Engineer: The target is a phage virion morphogenesis protein from Nostocales. Its site combines exposed strands with largely hydrophobic helical surfaces.

Target sequence: MTELIISIDDLLARAELREIESRIKNLRPAFASMGEFMMRRIDDNFRGQHDPDFVAWAPLSAAYRKRKKGTKILTESGRLRSSITYLATTVSVTVGTNTKYARAHQLGYSKRNLPARPYMGASAQDEEELGKILLDYLGGNP

Starting minibinder, 76 residues: MSVSPAWSFNGNIFVKMLAMIQEELEKLLEEAEEEGDEEEKRRVRRLLKLLKRLIAELTEDELARSQREISDDEDD

Predicted complex (target, then binder):
């Protein structure tokens, strides 16, 4: 938050209030950029096998792997990873997925010895980058 | 059939950033009032109105999303 205060001072020094007003009326481009950023971060989480804070995922249990073939596990992870999309509106951006396995992957499912292996979410550093994306847009879209 | 995981930016960080911009604009309004700069006062008030409306809309969207319930996903 402190770094965002400094960025806001920079914004007010760089841009005329008239220009900021105009861009606030049309935030969809900033939200689209945030959506793309988050999709890359989530993809990195799958690739690195870690949660949004870079904490490694728990390994899948032997009981779970016995119940489910390794090739099916890879197929389901790939479908989940490729299913993530974003929707940007004038007032929001949401990144999500409706794939069948999505919730169990994120939160775990104790009935089947499936630990949480989170991929969805933003770290504190991600939130700072998202804020910079917004301020860059408001200040004239570098 | 369960509600799937999602992330939304219109949460805490975005609202906090807009509130911080609003605070800085309120300082600019006070300065414009002290200097008698009627054009600056009008511009700042208009931007403040837009920010307040945007914050209200974001808060409503966030509340609508908070109603989901955790439920089990099943393996294939």
């Amino acid at each position: 938050m402190t770094e965002l205060i400094i960025s806001i001072d920079d914004l007010l020094a760089r841009a005329e209030l008239r220009e900021i007003e105009s861009r606030i009326k049309n935030l969809r481009p900033a939200f689209a950029s945030m959506g793309e950023f988050m999709m890359r971060r989530i993809d990195d989480n799958f690739r690195g096998q870690h949660d949004p804070d870079f904490v490694a995922w728990a390994p899948l249990s032997a009981a779970y792997r016995k119940r489910k073939k390794g090739t099916k596990i890879l197929t389901e992870s790939g479908r989940l990873r490729s299913s993530i999309t974003y929707l940007a509106t004038t007032v929001s951006v949401t990144v999500g997925t409706n794939t069948k396995y999505a919730r169990a992957h994120q939160l775990g499912y104790s009935k089947r010895n499936l630990p949480a292996r989170p991929y969805m979410g933003a770290s504190a550093q991600d939130e700072e980058e998202l804020g910079k994306i917004l301020l860059d847009y408001l200040g004239g879209n570098p | 059939m369960s509600v799937s995981p999602a992330w939304s930016f219109n949460g805490n960080i975005f609202v906090k950033m807009l509130a911080m911009i609003q605070e800085e604009l309120e300082k600019l309004l006070e300065e414009a009032e002290e200097e008698g700069d009627e054009e600056e006062k009008r511009r700042v008030r208009r931007l403040l109105k837009l920010l307040k409306r945007l914050i209200a809309e974001l808060t409503e969207d966030e509340l609508a999303r908070s109603q989901r319930e955790i439920s089990d996903d099943e393996d294939d």

How do they fit together?

Analyst: The binder pairs a short strand with target V93 and V95 and lays two helices across the neighbouring surface. All structures and outcomes here come from computed predictions, not measurements.

Engineer: The first round changes the binder by V3->F + I21->L. What happens?

Analyst: Loop residue V3 grazes target R103, and I21, in the first helix, rests on target I8. The pair ranks better and is kept. F3 spreads over target T85, L87 and T94 through T97, L21 meets target L12, and binder S4 gains backbone pairing with target T97. The ring may anchor the strand, though either substitution could contribute.

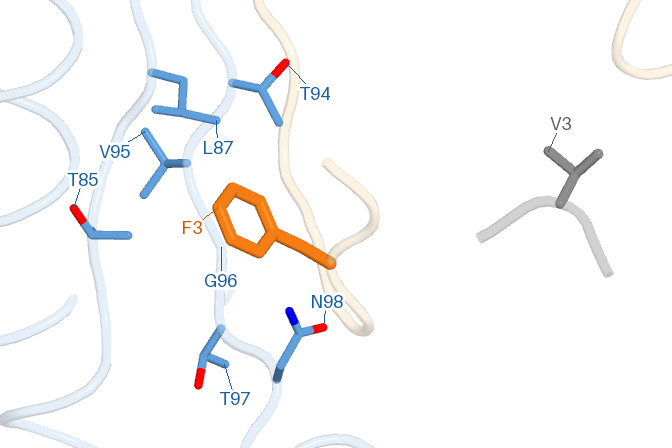
V3->F, old side chain gray and new orange, with target residues including T85, L87 and T97 in blue. The close-ups each come from a single predicted structure, whose polar contacts are dashed; only those that persist from model to model count as bonds in the text.

Engineer: What about A6->V + F9->P, in the strand?

Analyst: A6 skims target T94, while F9 contacts target F31, M34 and L130 and pairs with V93. The ranking is about level, so neither is kept. P9 touches target V93 but lacks the amide hydrogen for pairing. Binder F14 picks up target M34, perhaps compensating.

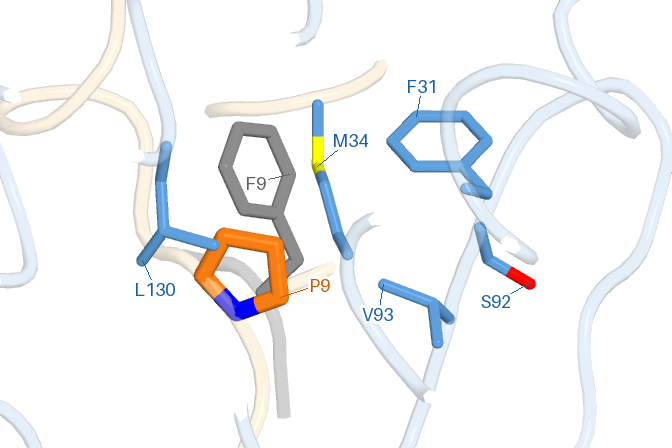
F9->P beside target F31, M34 and V93.

Engineer: And L50->H + L51->K, in the second helix?

Analyst: L50 lies against target E21 and K25, and L51 brushes I24. The variant underperforms in silico, with no reliable placement. Polar side chains may suit this helix face poorly.

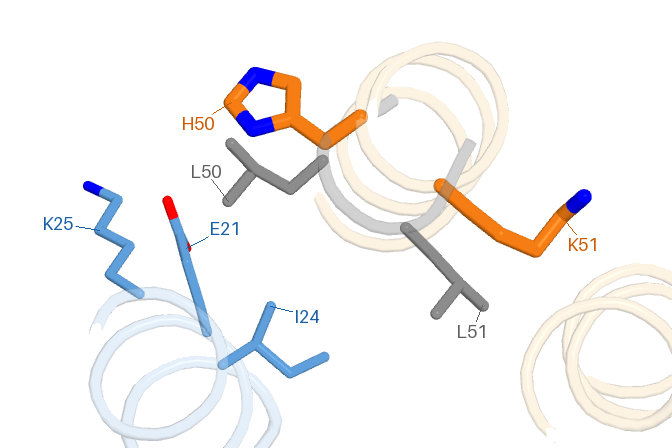
L50->H + L51->K overlaid on the earlier pose, near target E21, I24 and K25.

Engineer: How does A6->K + L51->N fare?

Analyst: A6 only grazes the target around T94, as L51 does at I24. The prediction hardly moves, and the pair is dropped. K6 leans on target T94 and N51 has no lasting contact, suggesting both positions are peripheral.

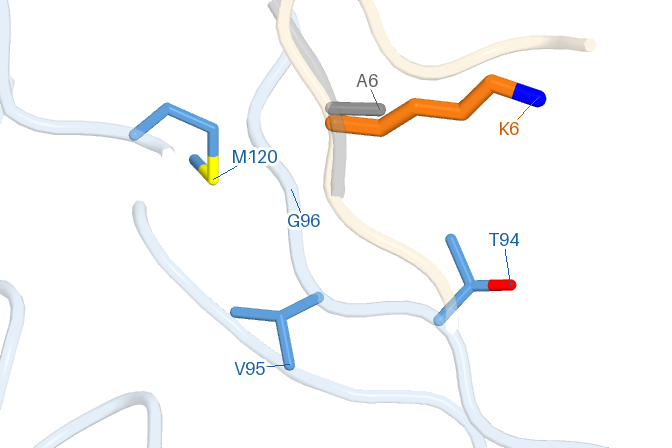
A6->K beside target T94, V95 and G96.

Engineer: What does V44->I + L47->E do?

Analyst: In the second helix, V44 skims target L17, while L47 nestles among L17, I20 and E21. Predicted affinity falls, and no dependable pose emerges. Glutamate would put a charge beside hydrophobic residues and acidic target E21, a plausible cause.

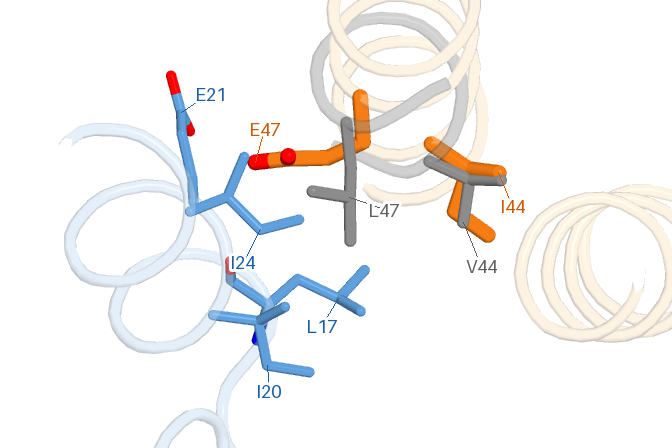
V44->I + L47->E overlaid on the earlier pose, near target L17, I20 and E21.

Engineer: And L47->I + L51->W?

Analyst: L47 occupies that same patch, with L51 at the edge of target I24. This ranks worse, and its placement is uncertain. Isoleucine's branching or tryptophan's bulk might spoil the fit despite their hydrophobicity.

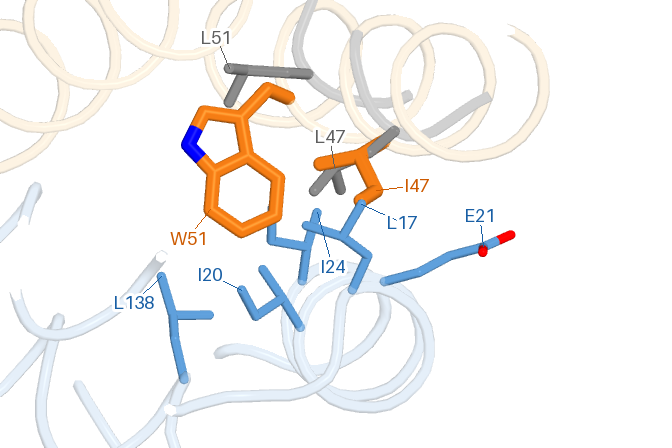
L47->I + L51->W overlaid on the earlier pose, near target L17, I20 and I24.

Engineer: What about L18->F + M20->W, in the first helix?

Analyst: L18 has no regular target partner, while M20 sits on target L4, I5 and I8. The result is a predicted loss without a trustworthy pose. Larger rings could crowd the interface or the binder's own core.

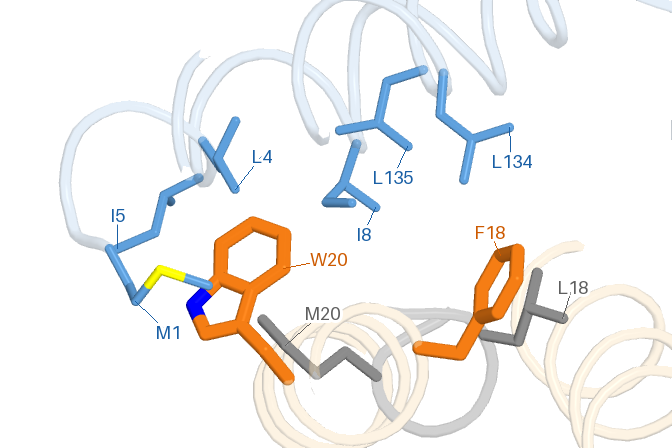
L18->F + M20->W with target L4, I5 and I8.

Engineer: How about A6->P + L47->P?

Analyst: A6 lightly meets the target strand, and L47 contacts target L17, I20 and E21. The variant comes out behind in the prediction. The binder shifts, P6 loses contact, P47 retains only target E21, and binder S4 unpairs from target T97. Proline probably distorts the strand, the helix or both.

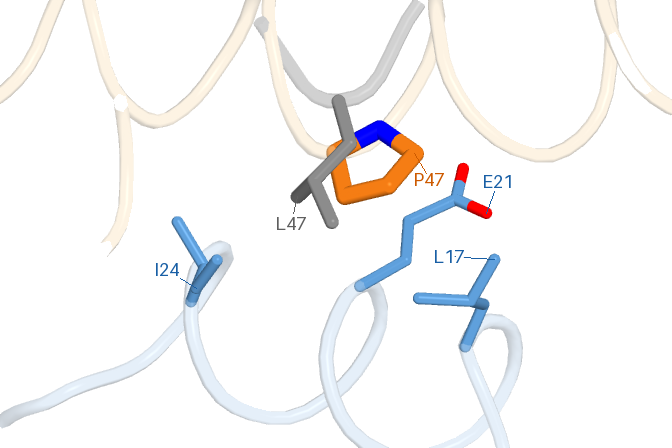
L47->P near target L17, E21 and I24, with the old binder overlaid on the new pose.

Engineer: What comes of F3->Y + E24->A?

Analyst: F3 covers the target strands; E24, in the first helix, touches target I8 and L12 near the like-charged D9. It is roughly a tie in silico, so neither stays. Y3 keeps most of the packing and hydrogen-bonds to target T85, while A24 scarcely reaches the target. Relief of repulsion may offset lost packing.

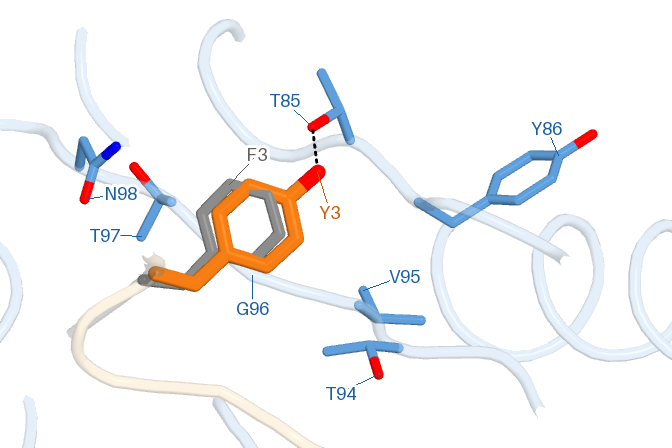
F3->Y beside target T85, T94 and T97.

Engineer: And L25->F + L54->I?

Analyst: L25, in the first helix, meets target L12, and L54, in the second, meets target L27. The pair ranks worse. F25 stays on target L12, but I54 moves to I24 and the pose shifts, separating binder F14 from target F31. The altered shapes seem to unseat the helices.

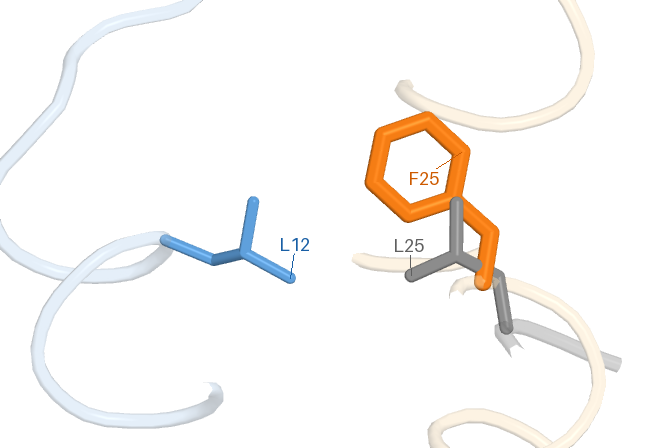
L25->F beside target L12, with the old binder overlaid on the new pose.

Engineer: What happens with L47->W + L54->E?

Analyst: L47 rests on target L17, I20 and E21, and L54 on target L27. Predicted affinity drops, leaving no credible pose. Bulk at binder position 47 or charge at 54 could be responsible.

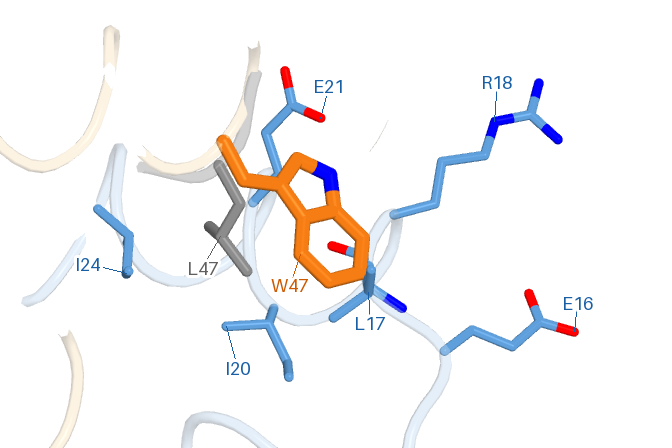
L47->W overlaid on the earlier pose, near target L17, I20 and E21.

Engineer: How does F9->V + K16->D fare?

Analyst: F9 reaches target F31, M34 and L130, while K16, in the first helix, touches target M1. This is a large predicted gain, making it the best design so far. V9 keeps the pairing with target V93 and contacts F31 and S92; D16 just brushes target L4. Binder F14 gains target M34 and G131. Valine favors strands and may leave F14 more room, but its effect is not isolated.

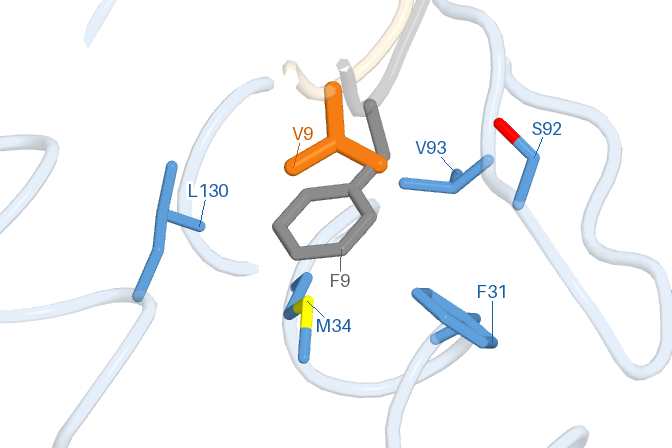
F9->V beside target F31, S92 and V93.

Engineer: From there, what about V9->N + E40->W?

Analyst: V9 sits against target F31, S92 and V93, and E40, in the second helix, grazes target L17. The variant ranks far worse. W40 settles on target L17, but N9 holds no stable contact. Losing the packing and pairing at that end of the strand is the likely cost.

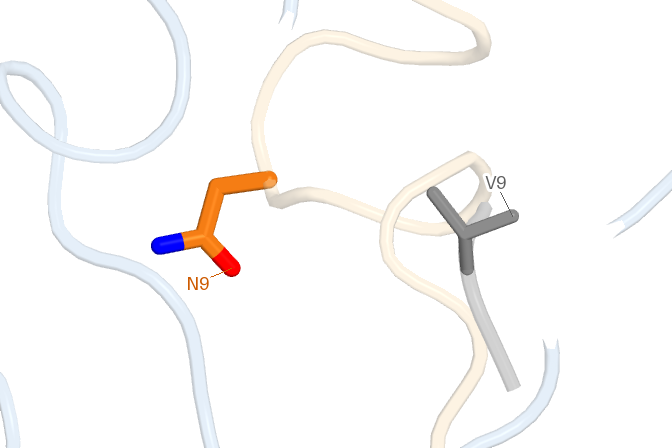
V9->N, with the old binder overlaid on the new pose and no target residue near enough to draw.

Engineer: And F3->L + E57->P?

Analyst: F3 spans target T85, L87 and T94 through T97; E57, in the second helix, touches target V91. The pair underperforms badly in silico and cannot be placed with confidence. Removing the ring or putting proline in a helix could each explain it.

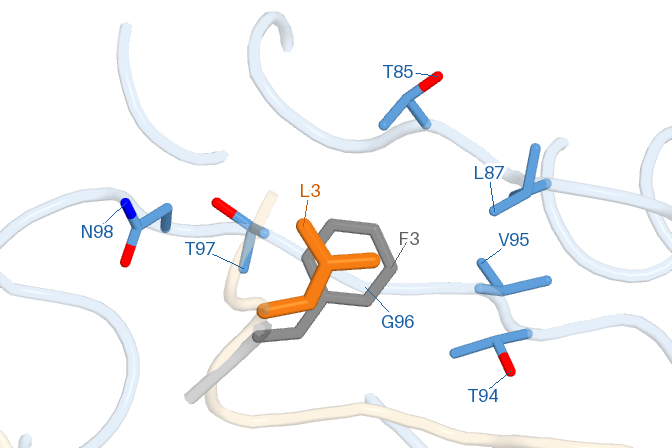
F3->L with target T85, L87 and T97.

Engineer: What does F3->L + P5->G do?

Analyst: F3 covers that same surface, and strand residue P5 meets target A102, R103 and Q106. Predicted affinity falls sharply. L3 retains only target G96 and T97, and G5 merely skims V95 and M120. Both give up packing, and glycine may also loosen the strand.

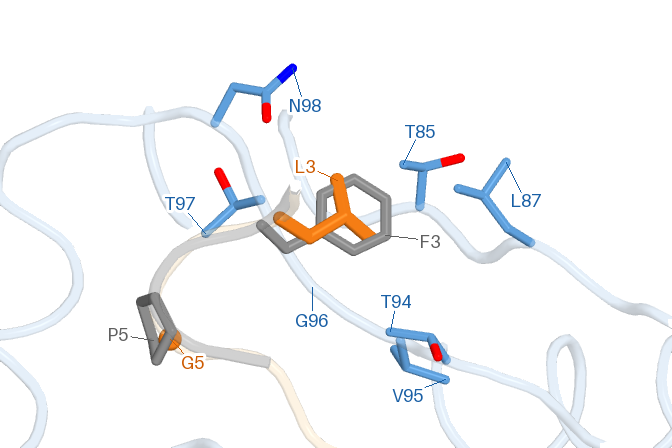
F3->L + P5->G with target T85, G96 and T97.

Engineer: How about F14->R + D75->N?

Analyst: F14, in the first helix, sits among target F31, M34, G131 and L134; D75, in the tail, has no steady partner. The variant comes out far behind in the prediction. The pose shifts, R14 only grazes target F31 and V91, and N75 remains free. The hydrophobic pocket probably cannot accommodate a charge.

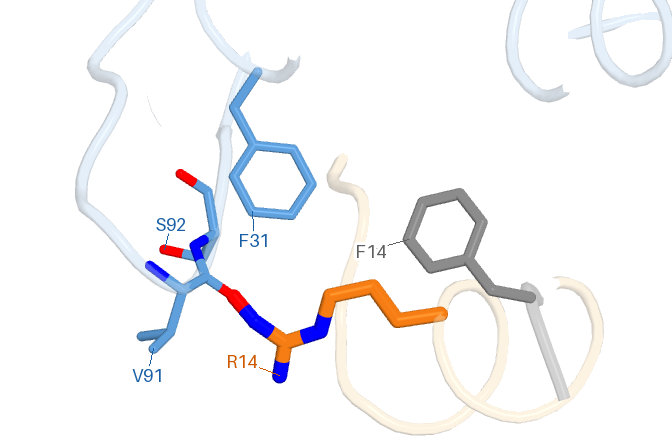
F14->R near target F31, V91 and S92, with the old binder overlaid on the new pose.

Engineer: And P5->F + I13->R?

Analyst: P5 contacts target A102, R103 and Q106, while I13, in the first helix, lies on target E127 and L130. This outperforms the best design so far in silico and is kept. F5 holds proline's contacts, adds target Y119 and M120, and pairs with the backbone of T97. R13 forms a salt bridge with target E127. The ring, the new amide hydrogen and the matched charge may all help, although binder W7 and V9 lose some packing.

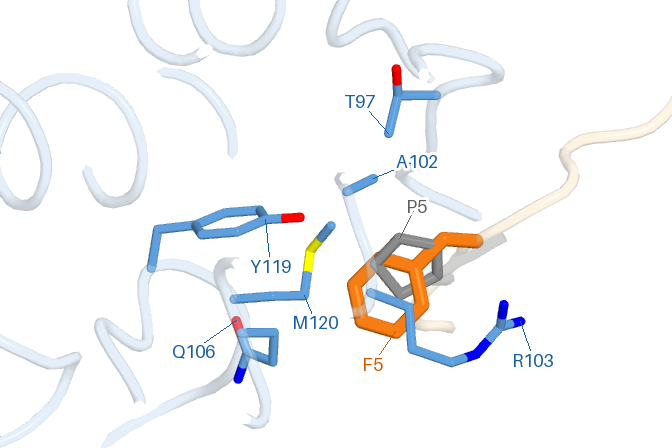
P5->F beside target T97, R103, Y119 and M120.

Engineer: Which design is best overall?

Analyst: That one, carrying V3->F + P5->F + F9->V + I13->R + K16->D + I21->L. It ranks far better than the start, with a confidently predicted interface.

Final sequence: MSFSFAWSVNGNRFVDMLAMLQEELEKLLEEAEEEGDEEEKRRVRRLLKLLKRLIAELTEDELARSQREISDDEDD

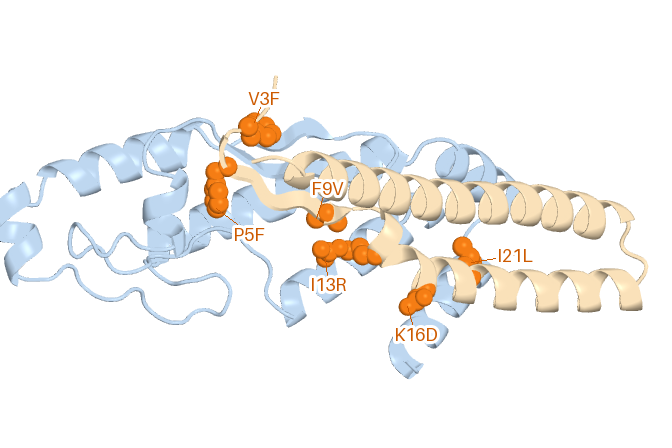
The final complex, target pale blue and binder pale orange, with side chains that differ from the start as orange spheres.

Engineer: So what does this target want from a binder?

Analyst: The predictions favor a strand paired with target V93, V95 and T97, carrying aromatic rings at binder positions 3, 5 and 7 and a compact hydrophobic residue at 9, though W7 itself is never varied. On the helices, they favor binder F14 in the pocket by target F31, a positive charge at 13 facing target E127, and binder M20, L21, L47, L50 and L54 along the target's helical surface.

Substitutions come in pairs, so individual roles are inferred. Binder positions 6 and 51 appear to tolerate some polarity. The predictions argue against charge at 14, 47 or 54, asparagine at 9, leucine at 3, glycine at 5, tryptophan at 20 or 47, and proline in the second helix.